Engineer: The site on this HTH luxR-type domain-containing protein from Enterobacteriaceae mixes greasy side chains, charges and exposed backbone. How does a 91-residue minibinder cover the grease while satisfying the polar groups?

The target is: MQIDSLREENLCIIDIESFFSLQDIKHRVCNELTDSYSIIFVKGRGMLSKVLSSLEGISRTSSVTEFIRYIKEGRRYTVYHMLTIINYLRELRNLTHTEISLACALRRQKNITATSQLLHCSTKAVYQRVSAVAQKMNLRYGTQIQYFLYREYTIEELQQIDCMKHRPDTGIFQNNGPIPHL

The starting binder is: MLIIRAAKNEEQAKEYYKELAKKKLTKDSPVELIKSEKNYEKSLKTFDDPLIKKLIKISFSLAQEGGIIKIIVIFPGLKKALEKAKKLNKQ

The predicted pose of the binder on its target:
Amino acid sequence: MQIDSLREENLCIIDIESFFSLQDIKHRVCNELTDSYSIIFVKGRGMLSKVLSSLEGISRTSSVTEFIRYIKEGRRYTVYHMLTIINYLRELRNLTHTEISLACALRRQKNITATSQLLHCSTKAVYQRVSAVAQKMNLRYGTQIQYFLYREYTIEELQQIDCMKHRPDTGIFQNNGPIPHL
Amino acid sequence: MLIIRAAKNEEQAKEYYKELAKKKLTKDSPVELIKSEKNYEKSLKTFDDPLIKKLIKISFSLAQEGGIIKIIVIFPGLKKALEKAKKLNKQ
Repeated sequence: MQIDSLREENLCIIDIESFFSLQDIKHRVCNELTDSYSIIFVKGRGMLSKVLSSLEGISRTSSVTEFIRYIKEGRRYTVYHMLTIINYLRELRNLTHTEISLACALRRQKNITATSQLLHCSTKAVYQRVSAVAQKMNLRYGTQIQYFLYREYTIEELQQIDCMKHRPDTGIFQNNGPIPHL
Repeated sequence: MLIIRAAKNEEQAKEYYKELAKKKLTKDSPVELIKSEKNYEKSLKTFDDPLIKKLIKISFSLAQEGGIIKIIVIFPGLKKALEKAKKLNKQ
């Protein structure tokens, strides 16, 4: 008799919009799940769902019938795959080292004017660069990227990421394209 | 972490709970076992979150559909839903 081994799938449903940050998702998954879990994402319209736009998931507002269909047939992720995507985004590997330095300045400064003074460039140049970074993160406005950076990183974490990008071998991973998917 | 699983009867629910306890999933994780229509209705009233209500309905429907029961682990953030799930575990 094989009853305890009848689990065809340990299914974890992650409600992206209920989390504070990508790091919060990562910490909860690493502490509470094993590699035997299959993951389904529930997505909304908020900041984290936009940053995670490359992940397939089902809308939080979808019907019960649509959810049942997705639970039966929908895209699954492993813990490893999910962590790979989250780490790529958290390490800002979609940004250039100049863009990461801008993110560091934005995280430290209260506004664009202070950021422009720190970076020794015009406020117009800062606005343009912030807009470019926001687009790479799939966010609409510079205030969203500042809010994301504030929630996601300590100042020290972002500075550490900036330092790692100045290593000779970090240039190998400069890629302006979307997150690799499997 | 909130664990939702429907069972056909109390004996099956007891087996599921033992399985989850062996894997240490019940130590710090609330478990919602739906073993009757009465418990289903109670679970729906307990949670305010529309997504959690939806997943309870789905778990119940899957149990009715074919007798195959999956363990659905809902992984909400540290928001109100998790706090209410912890309250349910204090019975």

Analyst: We can compare variants. Every structure and every effect on binding here is a computed judgment, with nothing measured.

Engineer: Would the binder bind better or worse after leucine 51 to tryptophan and isoleucine 58 to methionine, both in helix 3?

Analyst: Neither, it should be similar, so the start remains the working design. Trp51 keeps leucine's partners and adds a hydrogen bond to target Asp15, while Met58 loses target Ile68. The pose shifts, breaking binder Asp49's salt bridge with target Arg60. Gains and losses may cancel.

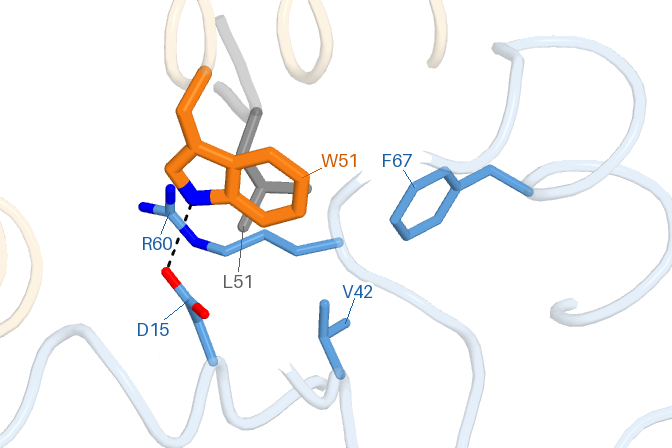
Leucine 51 to tryptophan, old side chain gray and new orange, with target Asp15, Val42, Arg60 and Phe67 in blue. Dashes in these pictures mark polar contacts in a single prediction; some don't hold up in repeat predictions, and the text doesn't count them.

Engineer: With isoleucine 58 to threonine and isoleucine 74 to leucine, would it lose grip?

Analyst: No, its predicted grip tightens, and both mutations are kept. In strand 3, Ile74 only grazes target Ile13, whereas Leu74 bonds to that residue's backbone and nestles against target Cys12, Ile14, Arg28 and Val29. Thr58 gives up target Ile71. A better-seated strand is plausible, though neither mutation is isolated.

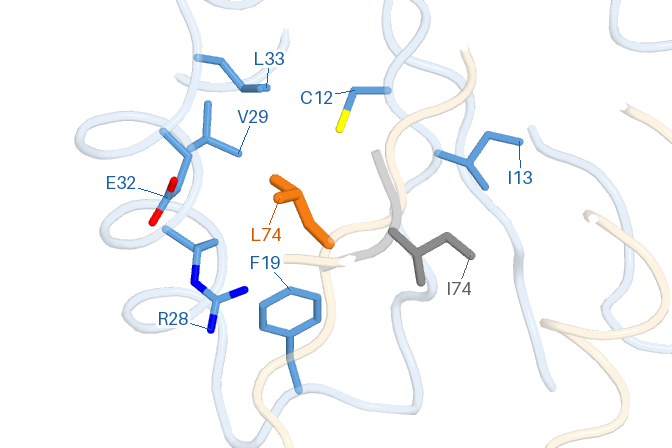
Isoleucine 74 to leucine, old binder overlaid on the new pose, with target Cys12, Ile13, Arg28 and Val29.

Engineer: Does aspartate 49 to proline with proline 76 to isoleucine outperform the working design?

Analyst: No, it is predicted to underperform badly. Both are loop positions. Pro49 loses a faint contact with target Arg60, and Ile76 trades proline's packing against target Ser18 and Phe19 for a backbone hydrogen bond to Arg28. The binder shifts, and its Ile72 unpairs from target Leu11.

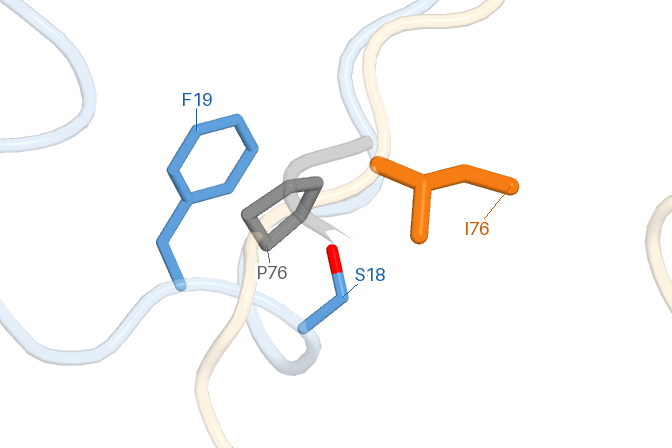
Proline 76 to isoleucine, old binder overlaid on the new pose, with target Ser18 and Phe19.

Engineer: Is proline 76 to valine with asparagine 89 to leucine favourable?

Analyst: No, unfavourable in the prediction. Val76 makes the same trade as isoleucine, while position 89, in helix 4, has no lasting target contact either way. Both trials suggest that proline's ring suits target Ser18 and Phe19.

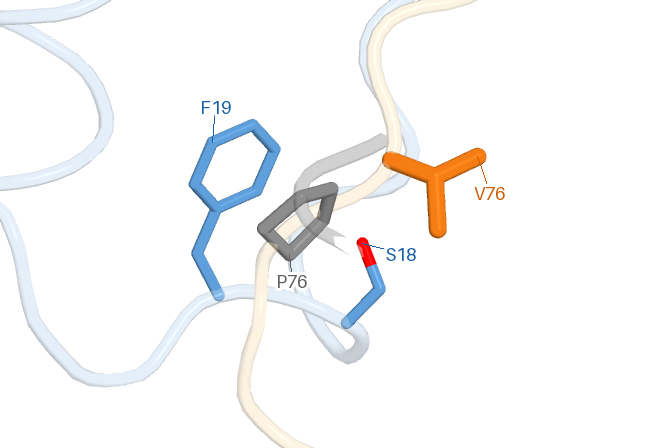
Proline 76 to valine, old binder overlaid on the new pose, with target Ser18 and Phe19.

Engineer: Better or worse after glutamate 19 to aspartate and glutamate 65 to isoleucine?

Analyst: Far worse, as modelled. Beforehand, Glu19 in helix 1 lies near the like-charged target Glu8, and Glu65 in helix 3 forms a salt bridge with target Lys72. The variant cannot be placed reliably, so contacts cannot explain the drop.

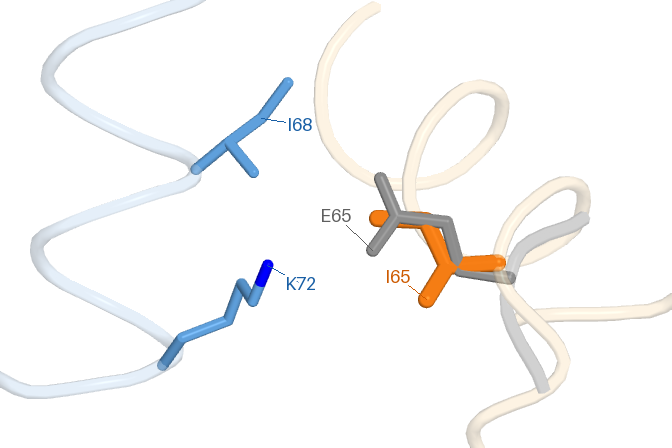
Glutamate 65 to isoleucine, with target Ile68 and Lys72.

Engineer: Would glycine 67 to alanine loosen its grip?

Analyst: No, a tighter grip is expected, and alanine stays. Neither loop residue holds a steady target contact in this comparison. Alanine restricts the backbone more than glycine does, so it may steady the loop leading into strand 3.

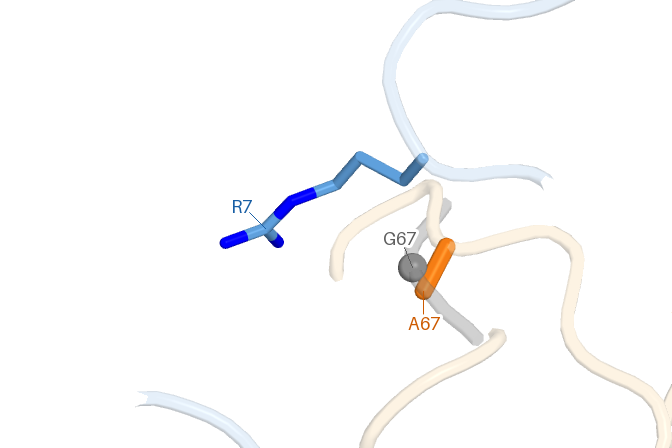
Glycine 67 to alanine, with target Arg7.

Engineer: Does isoleucine 72 to threonine with valine 73 to aspartate outperform the working design?

Analyst: No, its computed binding is far worse. Ile72 pairs with the backbone of target Leu11 and Ile13 and touches Cys12 and Tyr37, while binder Val73 brushes target Ile13. The variant has no trustworthy placement. Aspartate may disrupt the pairing, being a poor strand former and costly to bury.

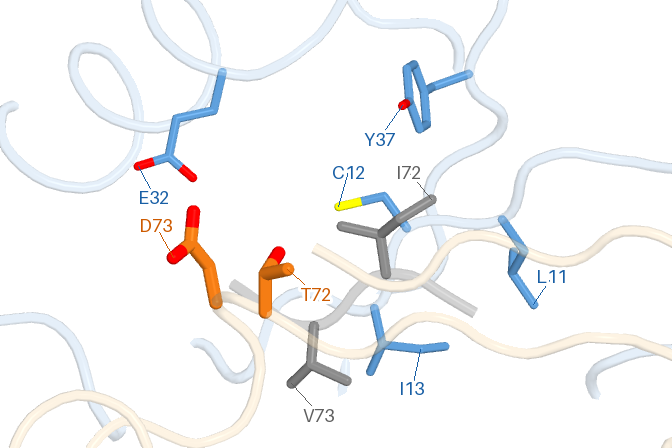
Isoleucine 72 to threonine and valine 73 to aspartate, overlaid on the earlier pose, with target Leu11, Cys12, Ile13 and Tyr37.

Engineer: Is leucine 51 to tyrosine with lysine 54 to tryptophan a favourable change?

Analyst: No, it is predicted to be strongly unfavourable. Tyr51 keeps target Asp15 but loses Phe67. Lys54 donates hydrogen bonds to the backbone of target Arg60 and Ser62, and Trp54 retains only the latter. Binder Thr58 also loses target Ile68. Two bulky rings may keep helix 3 from settling.

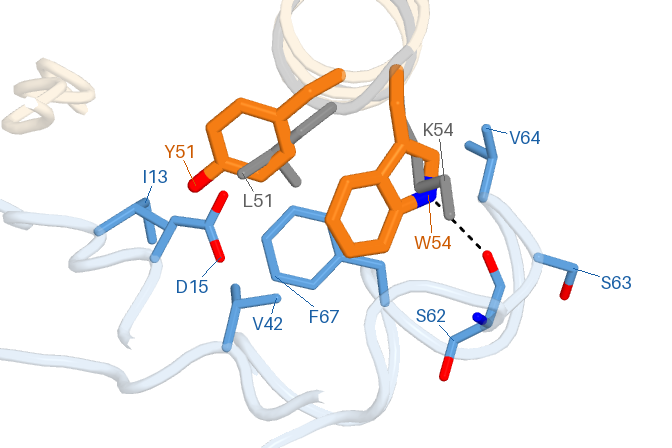
Leucine 51 to tyrosine and lysine 54 to tryptophan, with target Asp15, Val42, Ser62 and Phe67.

Engineer: Better or worse after isoleucine 72 to threonine and valine 73 to leucine?

Analyst: Better, by prediction, and both carry forward. Thr72 loses target Tyr37 but preserves the backbone pairing, and Leu73 rests against target Ile13, which valine hardly reaches. This variant differs from the aspartate one only at position 73, so leucine is much preferred there, probably for its hydrophobicity.

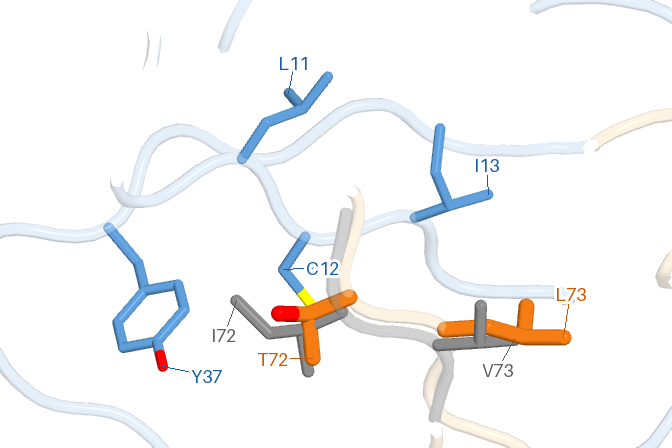
Isoleucine 72 to threonine and valine 73 to leucine, with target Leu11, Cys12, Ile13 and Tyr37.

Engineer: Would it lose grip with threonine 58 to valine and isoleucine 68 to lysine?

Analyst: No, the modelled grip is about the same, and neither is kept. Val58 exchanges target Phe67 for Val64. In the binder's loop, Ile68 bonds to the backbone of target Leu6 and Glu8, while Lys68 bonds to target Glu9 instead. Such backbone contacts may tolerate quite different side chains.

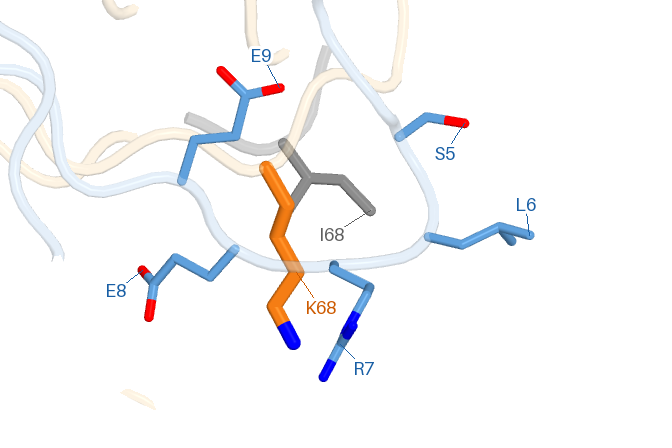
Isoleucine 68 to lysine, with target Leu6, Arg7, Glu8 and Glu9.

Engineer: Does lysine 35 to valine with phenylalanine 75 to glutamine outperform the working design?

Analyst: Yes, by a large predicted margin, and both are adopted. Gln75 keeps this loop position's backbone hydrogen bond to target Arg28 and adds a hydrogen bond to target Asp15, which a phenyl ring cannot offer. Binder Asp49 regains its salt bridge with target Arg60. Position 35, in strand 2, makes no stable target contact, so glutamine is the likelier cause, though it is not tested alone.

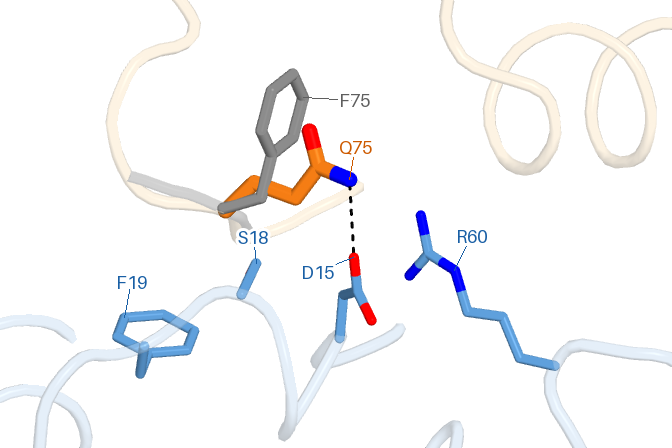
Phenylalanine 75 to glutamine, with target Asp15, Ser18, Phe19 and Arg60.

Engineer: Is leucine 51 to isoleucine with isoleucine 71 to valine favourable?

Analyst: Neutral, as computed, so the working design stands. Ile51 leaves target Asp15, Val42 and Phe67 for Arg60, while Val71 in strand 3 still touches target Ile13. New packing elsewhere, including binder Ser61 against target Ile68, may compensate.

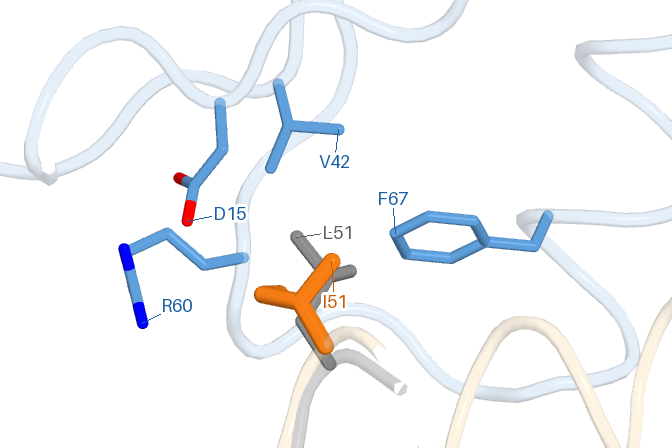
Leucine 51 to isoleucine, with target Asp15, Val42, Arg60 and Phe67.

Engineer: Better or worse after methionine 1 to phenylalanine and threonine 58 to leucine?

Analyst: Worse, the prediction says. At the binder's tip, Phe1 keeps target Glu32 but loses Leu33. Leu58 gains target Ile71, yet binder Leu62 loses that residue, and binder Leu55 loses target Ile13 and Phe67. Leucine may displace its neighbours, although either mutation could be responsible.

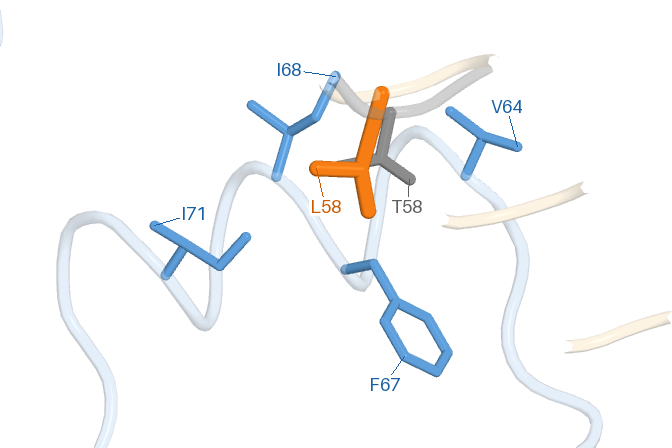
Threonine 58 to leucine, with target Val64, Phe67, Ile68 and Ile71.

Engineer: Would leucine 55 to isoleucine with glutamate 65 to leucine loosen its grip?

Analyst: No, the expected grip is similar, and neither is adopted. Ile55 holds target Ile13 but loses Phe67. Leu65 replaces the salt bridge to target Lys72 with packing against target Ile3. Losing that bridge therefore seems insufficient to explain the earlier drop with Ile65.

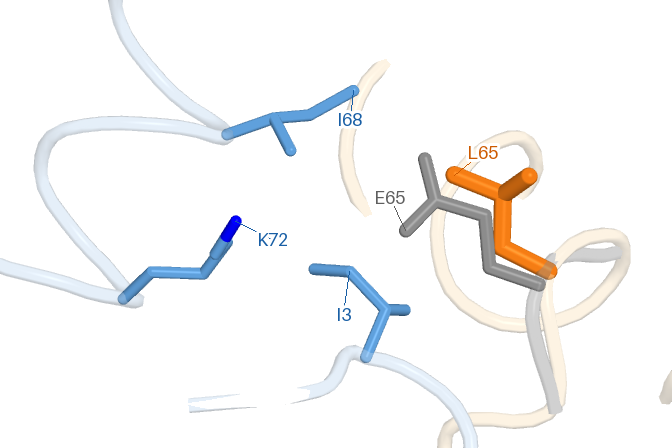
Glutamate 65 to leucine, with target Ile3, Ile68 and Lys72.

Engineer: Does threonine 72 to valine outperform the working design?

Analyst: No, they are predicted to perform alike, so threonine stays. Swapping hydroxyl for methyl adds contact with target Tyr37 and preserves the bonds to target Leu11 and Ile13. Backbone pairing probably matters more here than side-chain polarity.

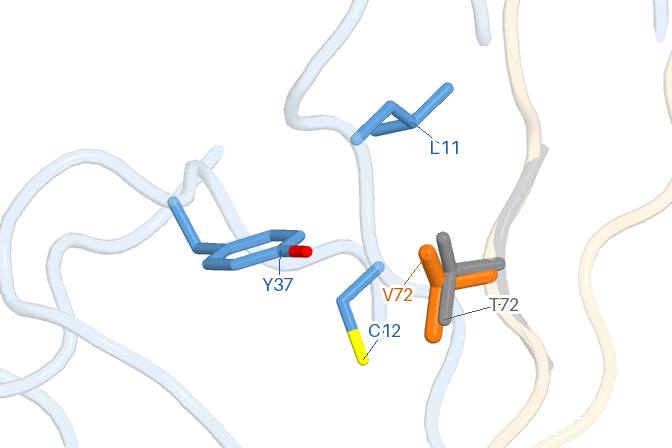
Threonine 72 to valine, with target Leu11, Cys12 and Tyr37.

Engineer: Which design ranks best overall?

Analyst: The one carrying Val35, Thr58, Ala67, Thr72, Leu73, Leu74 and Gln75. It is predicted to bind far better than the start, with a confidently modelled interface.

Its sequence is: MLIIRAAKNEEQAKEYYKELAKKKLTKDSPVELIVSEKNYEKSLKTFDDPLIKKLIKTSFSLAQEGAIIKITLLQPGLKKALEKAKKLNKQ

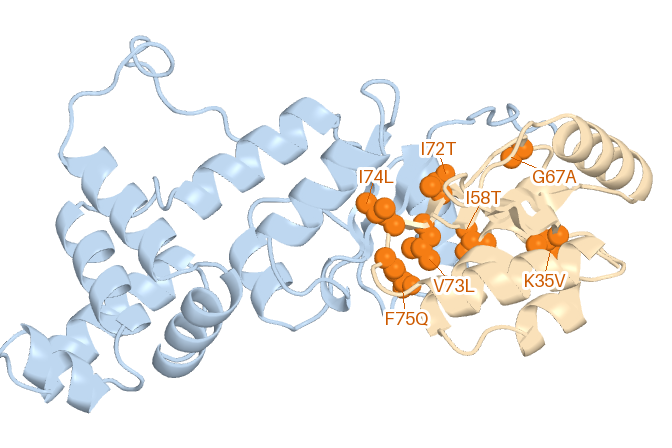
The final complex, target pale blue and binder pale orange, with side chains that differ from the start as orange spheres.

Engineer: What does this target want from a binder?

Analyst: The predictions favour a strand whose positions 72 and 74 pair with the backbone of target Leu11, Ile13 and Asp15. Threonine or valine serves at 72, and leucines at 73 and 74 supply hydrophobic packing. Around that strand they favour alanine at 67, glutamine at 75 to meet target Asp15, and proline at 76.

On helix 3, they favour aliphatic side chains at 51, 55 and 62, a compact one at 58, and lysine at 54 to bond with the target's backbone. They disfavour aspartate at 73 and, judging from paired mutations, replacing Pro76, putting leucine at 58, or placing large aromatics at both 51 and 54.